Shaping a minibinder against an actinomycete DUF1214 protein

The surface this binder covers has two parts: a helical stretch rich in alanine, and neighbouring strands and loops where aromatic side chains lie among hydroxyl groups and arginines. It belongs to a DUF1214 domain-containing protein from Actinomycetes. The structures and binding changes described here are all computed, and none is measured in the lab.

Target sequence: MRHTIEVYVDPGIRIDNGWLVDPNIGVYGDDYLRRASTAAKGLGANRPESAAYPTLFAAADDDGIPTRYRLTFAPGQAPPVDAFWSVTAYDGDGFLVPNDAEIYSVGHRIPVPPAPDGSLVLVIQHADPGPGVPAGSWLPIPDRGTFSLTLRLYAPRTEVLDGSWHPPPLVPVP

Starting binder, 64 residues: QRFEELMREIREAYEEFGGSERNRELYEIAMEALEANSKGKKPPYMIPPEDVVEFFKFLFRKLQ

Computed backbone of the complex, before any changes:
């Protein structure tokens, strides 16, 4: 008796440095953002606002040892947006990650100070990295299992849309 | 505590732009999103509360 293996390939999804980029998510996909965008158009906003939501999945642990990650935007390579950008963590079921610091996204709201080389470094790990890490740079993730990151690009500029700007890879660190 | 600070921030932004009837619907949507976030168990991939504040502040400014 033969077993049938079904492989689903979502057409139009591309992978860019580990991020899943869906060209069909160029309009606000979140219910509240869609409702707000519709209301804003009714109030006379002249141009539709758009967003892009690259999504990345990763392991939060290695054999029960929580993994620490960095997401590094090289100098001059901060996400090119007219509004703002952020990175949000979700657990394996897609829910925001509960944490004592009540940090759910990081990015443009509290500016991440550049490193000495001009890069912007996000510290993506379960444990509080301590006072040596700049405010606004730590994004808590689960201590185990699978998690995801959503890079939200609000009012993305042409470089995001035409693919000449690339989101940076998520890099585990020792 | 953090949600109360975010709700205050969005309310102050709404008032800064006159608390106008034009922006009332946007303000109500923002407060609804923050309240949903404060309850924890909501639809997967919900917009985080920090982004709610920044997005609606951006909209209030854009509609000036």
């Amino acid at each position: 008796m033969r077993h049938t293996i079904e492989v689903y390939v979502d057409p139009g999804i591309r992978i860019d440095n580990g991020w899943l980029v869906d060209p069909n998510i160029g309009v606000y996909g979140d219910d509240y953002l869609r409702r707000a965008s519709t209301a804003a158009k009714g109030l006379g906003a002249n141009r539709p606002e758009s967003a892009a939501y690259p999504t990345l999945f990763a392991a939060a642990d290695d054999d029960g040892i929580p993994t620490r990650y960095r997401l590094t935007f090289a100098p001059g390579q901060a996400p090119p947006v007219d509004a703002f950008w952020s990175v949000t963590a979700y657990d394996g079921d897609g829910f925001l990650v509960p944490n004592d610091a009540e940090i759910y996204s990081v990015g443009h709201r509290i500016p991440v100070p550049p490193a000495p080389d001009g890069s912007l470094v996000l510290v993506i790990q379960h444990a509080d990295p301590g006072p040596g890490v700049p405010a606004g740079s730590w994004l808590p993730i689960p201590d185990r299992g699978t998690f995801s990151l959503t890079l939200r690009l609000y009012a993305p500029r042409t470089e995001v849309l035409d693919g000449s700007w690339h989101p940076p890879p998520l890099v585990p660190v020792p | 505590q953090r949600f109360e600070e975010l709700m205050r921030e969005i309310r102050e932004a709404y008032e800064e732009f006159g608390g106008s009837e034009r922006n009332r619907e946007l303000y109500e949507i923002a407060m609804e999103a923050l309240e949903a976030n404060s309850k924890g168990k909501k639809p997967p991939y919900m917009i985080p509360p920090e982004d709610v504040v920044e997005f609606f502040k951006f909209l209030f400014r854009k509609l000036q």

The binder's second helix lies against target Tyr32, Ala36 and Ala39. The following loop pairs its backbone with target Tyr90 and Gly94, and the third helix covers target Phe84 and Tyr154. Substitutions always refer to the binder. Each variant is built on the reference, the best design so far, and is discarded unless it improves on it.

P49F/E54W is expected to weaken binding. Binder Trp54 still rests against target Phe84 and Arg109, but cannot form the salt bridge that glutamate made with the arginine. Position 49 has no steady contact either way, so the missing charge is a plausible cause, along with a lost hydrogen bond from binder Asp51 to target Ser105.

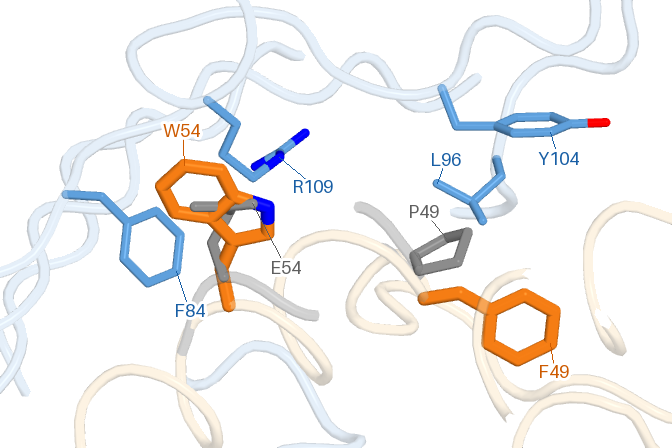
E54W and P49F near target Phe84 and Arg109, with old side chains gray, new ones orange and target residues blue. Here and below, any dashes link polar atoms that lie close in one sampled model; only those that persist from model to model count as bonds in the text.

The E32A/I47L change hurts predicted binding. Alanine at 32 gives up a salt bridge to target Arg35 and only grazes Tyr32. Leucine at 47 keeps target Leu33 but trades Asp30 for Arg152. Either could contribute.

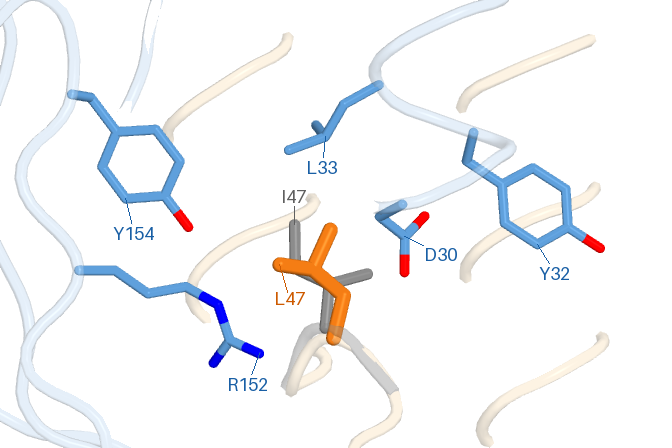
I47L with target Asp30, Leu33 and Arg152.

Relative to the reference, F3A/P49L/E50K/V53I is predicted to bind far worse, with no reliable placement on the target. Binder Glu50 lay against target Arg109, where lysine might be repelled, but four simultaneous substitutions leave the cause open.

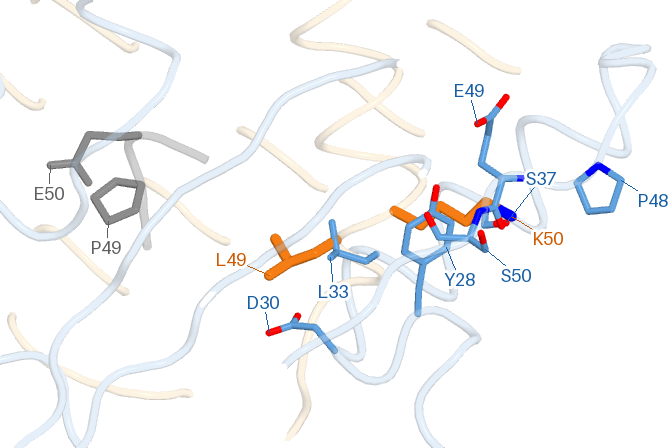
E50K and P49L overlaid on the earlier pose, with target Tyr28, Leu33 and Glu49.

Think of I29V/V53E as a large predicted downgrade, again without a dependable pose. Binder Ile29 touched target Tyr32 and Arg35, while binder Val53 only brushed Arg109. These contacts do not explain so large a loss.

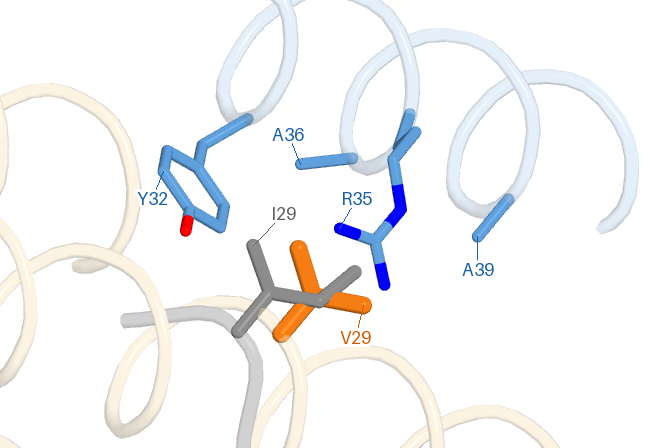
I29V with target Tyr32, Arg35 and Ala36.

I29E/N37Q/F55W/F56Y is expected to improve binding and becomes the reference. The binder shifts, and its larger ring at 55 keeps target Phe84 and Tyr154 while exchanging Tyr28 and Leu33 for Ala36 and Ala83. Binder Glu29 and Gln37 have no steady partners, Tyr56 loosens from target Ala36, and the second helix sheds contacts. Tryptophan may suit this aromatic patch, though its effect is not isolated.

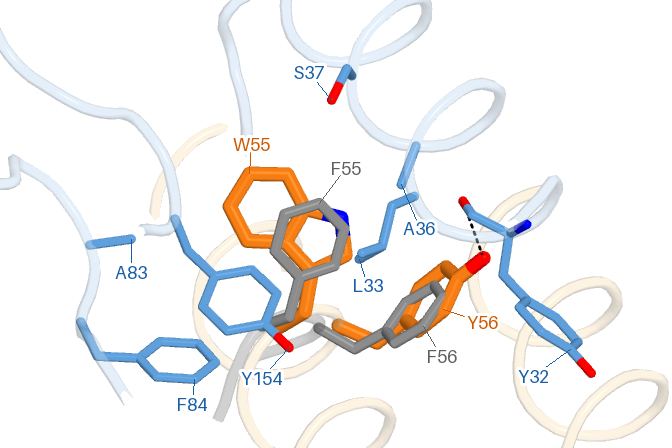
F55W and F56Y with target Ala36, Ala83, Phe84 and Tyr154.

The P43L/F58Y change helps predicted binding and is carried forward. As the pose moves, the ring at 58 stays on target Ala83 and swaps Asp82 for Ala155. Binder Leu43 only skims the target, but neighbouring Lys42 now reaches target Phe95, perhaps because removing proline frees the loop.

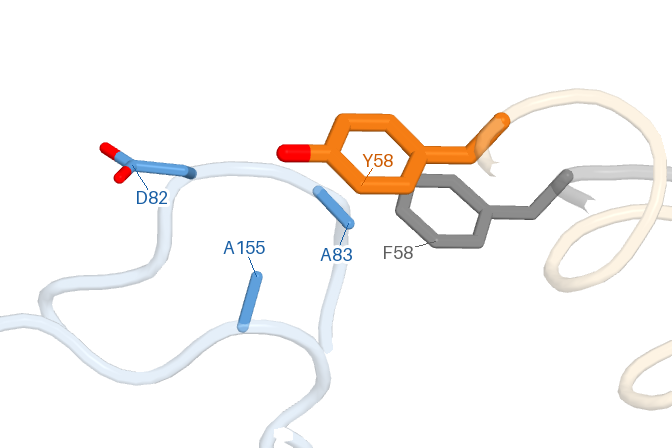
F58Y with target Asp82, Ala83 and Ala155.

Relative to the reference, A33I/P48I is predicted to bind better, and both substitutions stay. Isoleucine at 33 reaches target Tyr32, while isoleucine at 48 keeps target Ser105 and replaces Thr88 with Leu96. Both new contacts are nonpolar, which may explain the gain. In the adjusted pose, binder Asp51 gains target Phe84 but loses its hydrogen bond to Ser105.

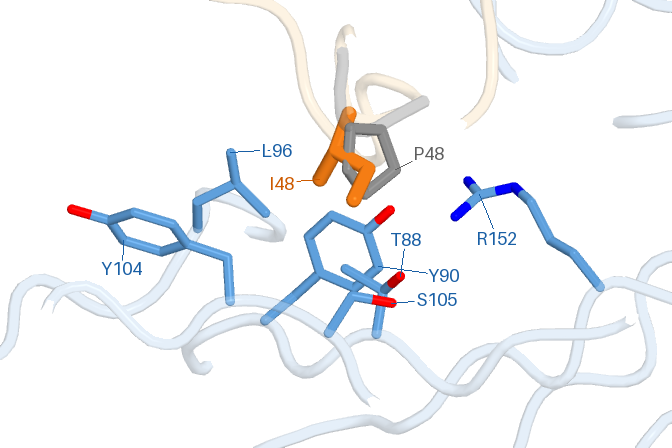
P48I with target Thr88, Leu96 and Ser105.

Think of L6D/R22S/Q37I/L59F as a large downgrade in modelled binding, with no trustworthy pose. Of the replaced residues, only binder Leu59 sat firmly on the target, at Glu49. A ring might crowd that spot, or aspartate at 6 might destabilize the first helix.

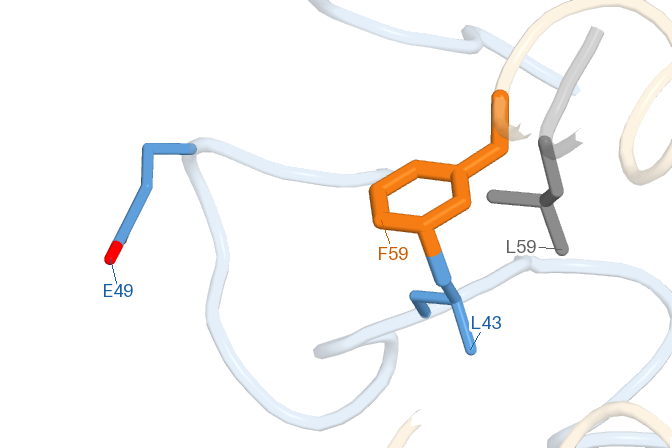
L59F with target Leu43 and Glu49.

L26V/L43N is expected to weaken binding greatly. Position 26 has no steady contact and position 43 remains marginal, yet the binder moves. Its Glu9 loses a salt bridge to target Arg109, and its Asp51 lets go of target Tyr154. The leucines may support the binder's own shape.

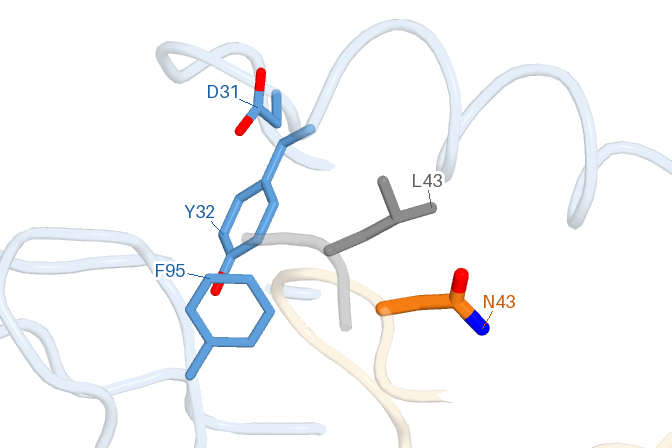
L43N with target Asp31, Tyr32 and Phe95.

The E29N/I33W change hurts computed binding. Binder Asn29 gains target Tyr32, and binder Trp33 keeps that tyrosine while adding Asp30. The pose shifts too, so added contact may come at the expense of overall fit.

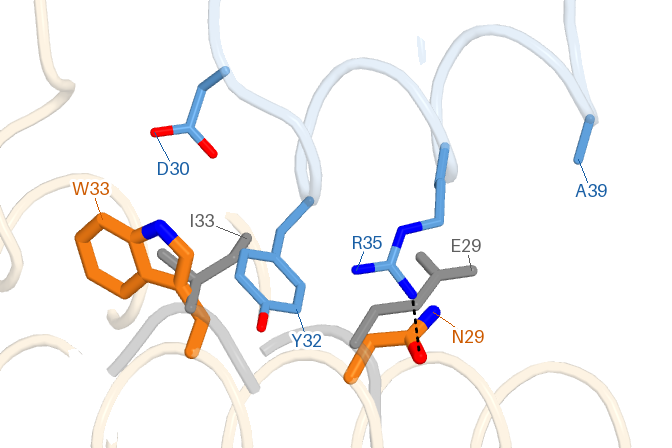
I33W and E29N with target Asp30, Tyr32 and Arg35.

Relative to the reference, R22M/D51E/V53Y/Y58M is predicted to bind far worse and finds no convincing pose. Binder Asp51 hydrogen-bonded to target Ser86 and Tyr154, and glutamate may be too long for that geometry. The ring at 58 also disappears from target Ala83 and Ala155, so the cause is uncertain.

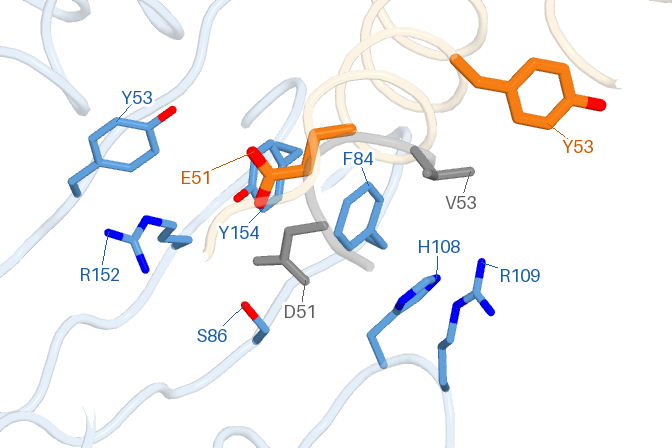
D51E and V53Y overlaid on the earlier pose, with target Ser86, Arg109 and Tyr154.

Think of M46I/E54F as a large predicted downgrade. Binder Ile46 preserves the backbone bond to target Tyr90 and adds Leu96. Phenylalanine at 54 stays on target Phe84 and His108 but forfeits the Arg109 salt bridge, and the shifted binder packs less against target Tyr154. As with tryptophan, a ring seems a poor replacement for this acid.

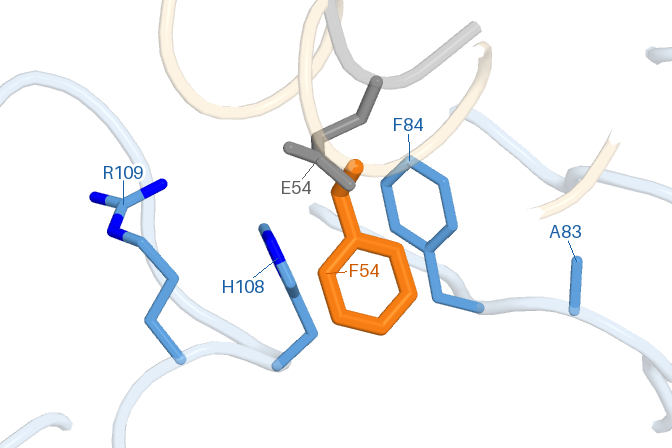
E54F with target Phe84, His108 and Arg109.

I33Y/Q37Y/Y45L/L59R is expected to weaken binding sharply. Leucine at 45 keeps the backbone bonds to target Gly94 and Arg152, but no longer packs against the glycine. Positions 33 and 59 retain their partners and 37 still has none. Reduced loop packing and a shifted pose may contribute.

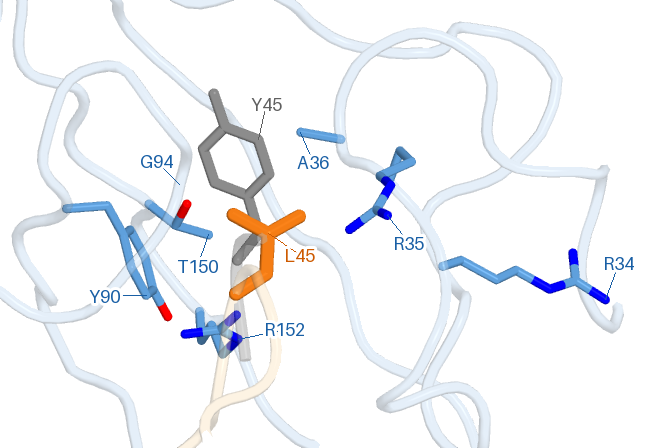
Y45L with target Tyr90, Gly94 and Arg152.

The M46I/L59M change hurts predicted binding. Binder Ile46 again adds target Leu96, while methionine at 59 loses target Glu49. The drop is smaller than with M46I/E54F, suggesting that E54F accounts for part of that earlier loss.

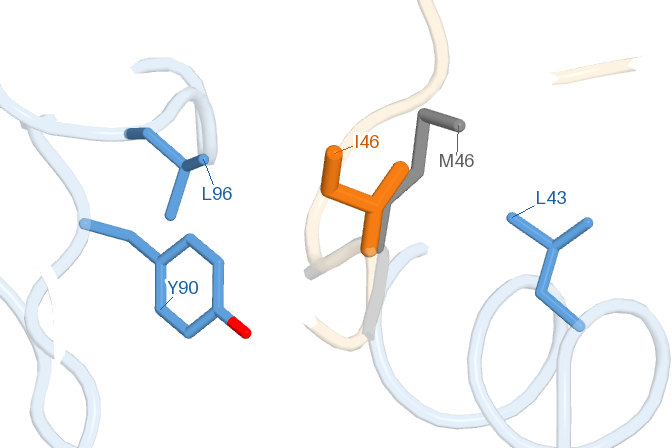
M46I, with the old binder overlaid on the new pose, near target Tyr90 and Leu96.

Relative to the reference, L26G/D51L is predicted to bind far worse. Leucine at 51 touches target Phe84, Ser86 and His108, but cannot accept the hydrogen bonds that aspartate took from Ser86 and Tyr154. That is a likely cost, although glycine at 26, without steady target contacts, could also loosen the second helix.

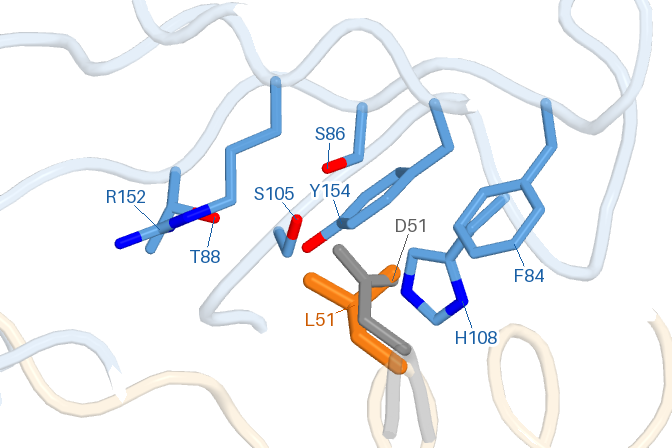
D51L with target Phe84, Ser86 and Tyr154.

Think of R22D/E29N/I33P/L43K as a downgrade in expected binding. Aspartate at 22 removes a positive charge near target Arg47, while binder Asn29 and Lys43 make only glancing contacts. Proline at 33 loses target Tyr32 and may distort its helix, possibly outweighing new packing elsewhere on target Asp30 and Ala36.

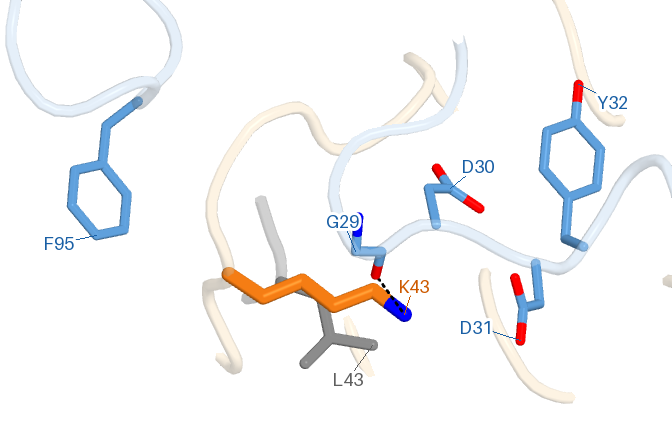
L43K with target Gly29, Asp31 and Phe95.

L43P/I47P/I48P/D51E is expected to weaken binding severely, leaving no reliable pose. The isoleucines it replaces lay against target Arg152, Leu96 and Ser105. Three added prolines constrain the loop while the acid at 51 lengthens again, and their effects cannot be separated.

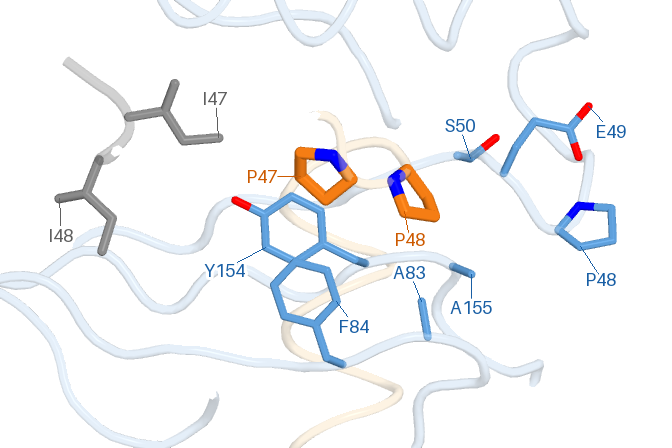
I47P and I48P overlaid on the earlier pose, with target Glu49, Phe84 and Tyr154.

The Y45K/Y58T change badly hurts predicted binding, and the binder cannot be placed with confidence. It removes one ring from target Tyr90 and Gly94 and another from Ala83 and Ala155. Neither lysine nor threonine offers a comparable flat face, which may explain the loss.

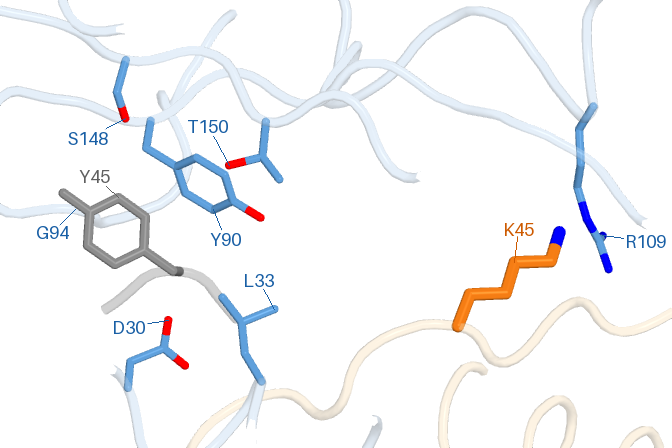
Y45K overlaid on the earlier pose, with target Asp30, Tyr90 and Gly94.

Relative to the reference, I47P/E54D is predicted to bind better and is kept. Proline at 47 maintains the contact with target Arg152 and may stiffen the loop. Aspartate at 54 retains its packing and the salt bridge to target Arg109, and adds a hydrogen bond to His108. The shorter acid may fit more closely, even though binder Lys57 now approaches the like-charged Arg109.

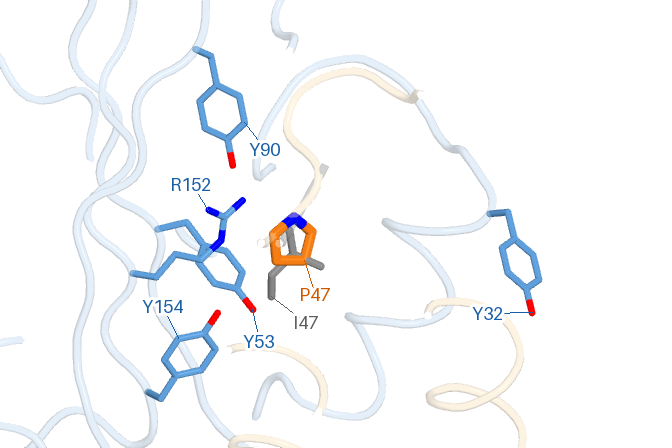
I47P with target Tyr90, Arg152 and Tyr154.

This variant is the best overall, with a confidently modelled interface and far better predicted binding than the start. It carries I29E/A33I/N37Q/P43L/I47P/P48I/E54D/F55W/F56Y/F58Y.

Final binder: QRFEELMREIREAYEEFGGSERNRELYEEAMEILEAQSKGKKLPYMPIPEDVVDWYKYLFRKLQ

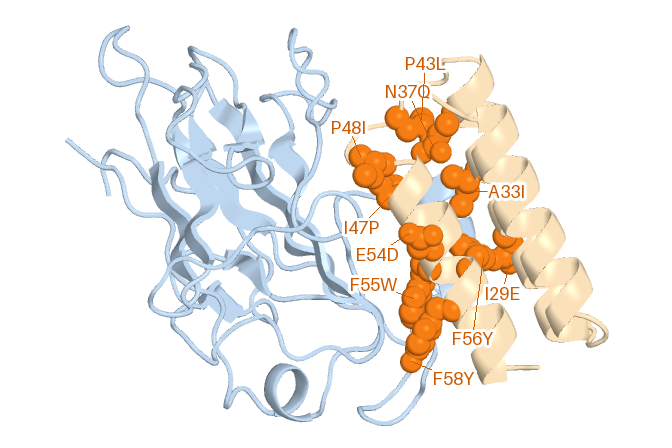
The final complex, with the target pale blue, the binder pale orange and side chains that differ from the start as orange spheres.

The predictions favor an interface carried by the binder's loop and third helix. In the loop, they favor tyrosine at 45 against target Tyr90 and Gly94, backbone hydrogen bonds from 45 and 46, and compact nonpolar residues at 47 and 48 against target Arg152 and Leu96. In the third helix, they favor aspartate at 51 for target Ser86 and Tyr154, and aspartate at 54 for His108 and Arg109, an arginine that binder Glu9 and Glu50 also meet. Tryptophan at 55, tyrosine at 58 and leucine at 59 cover the surface around target Phe84, Ala83 and Glu49.

The predictions argue against replacing the acid at 54 with a ring, lengthening or neutralizing the one at 51, or removing the tyrosines at 45 and 58. Variants that alter binder Leu26 or Val53 also fare poorly, despite little direct contact there. Every substitution comes with others, so these preferences remain inferences from combinations.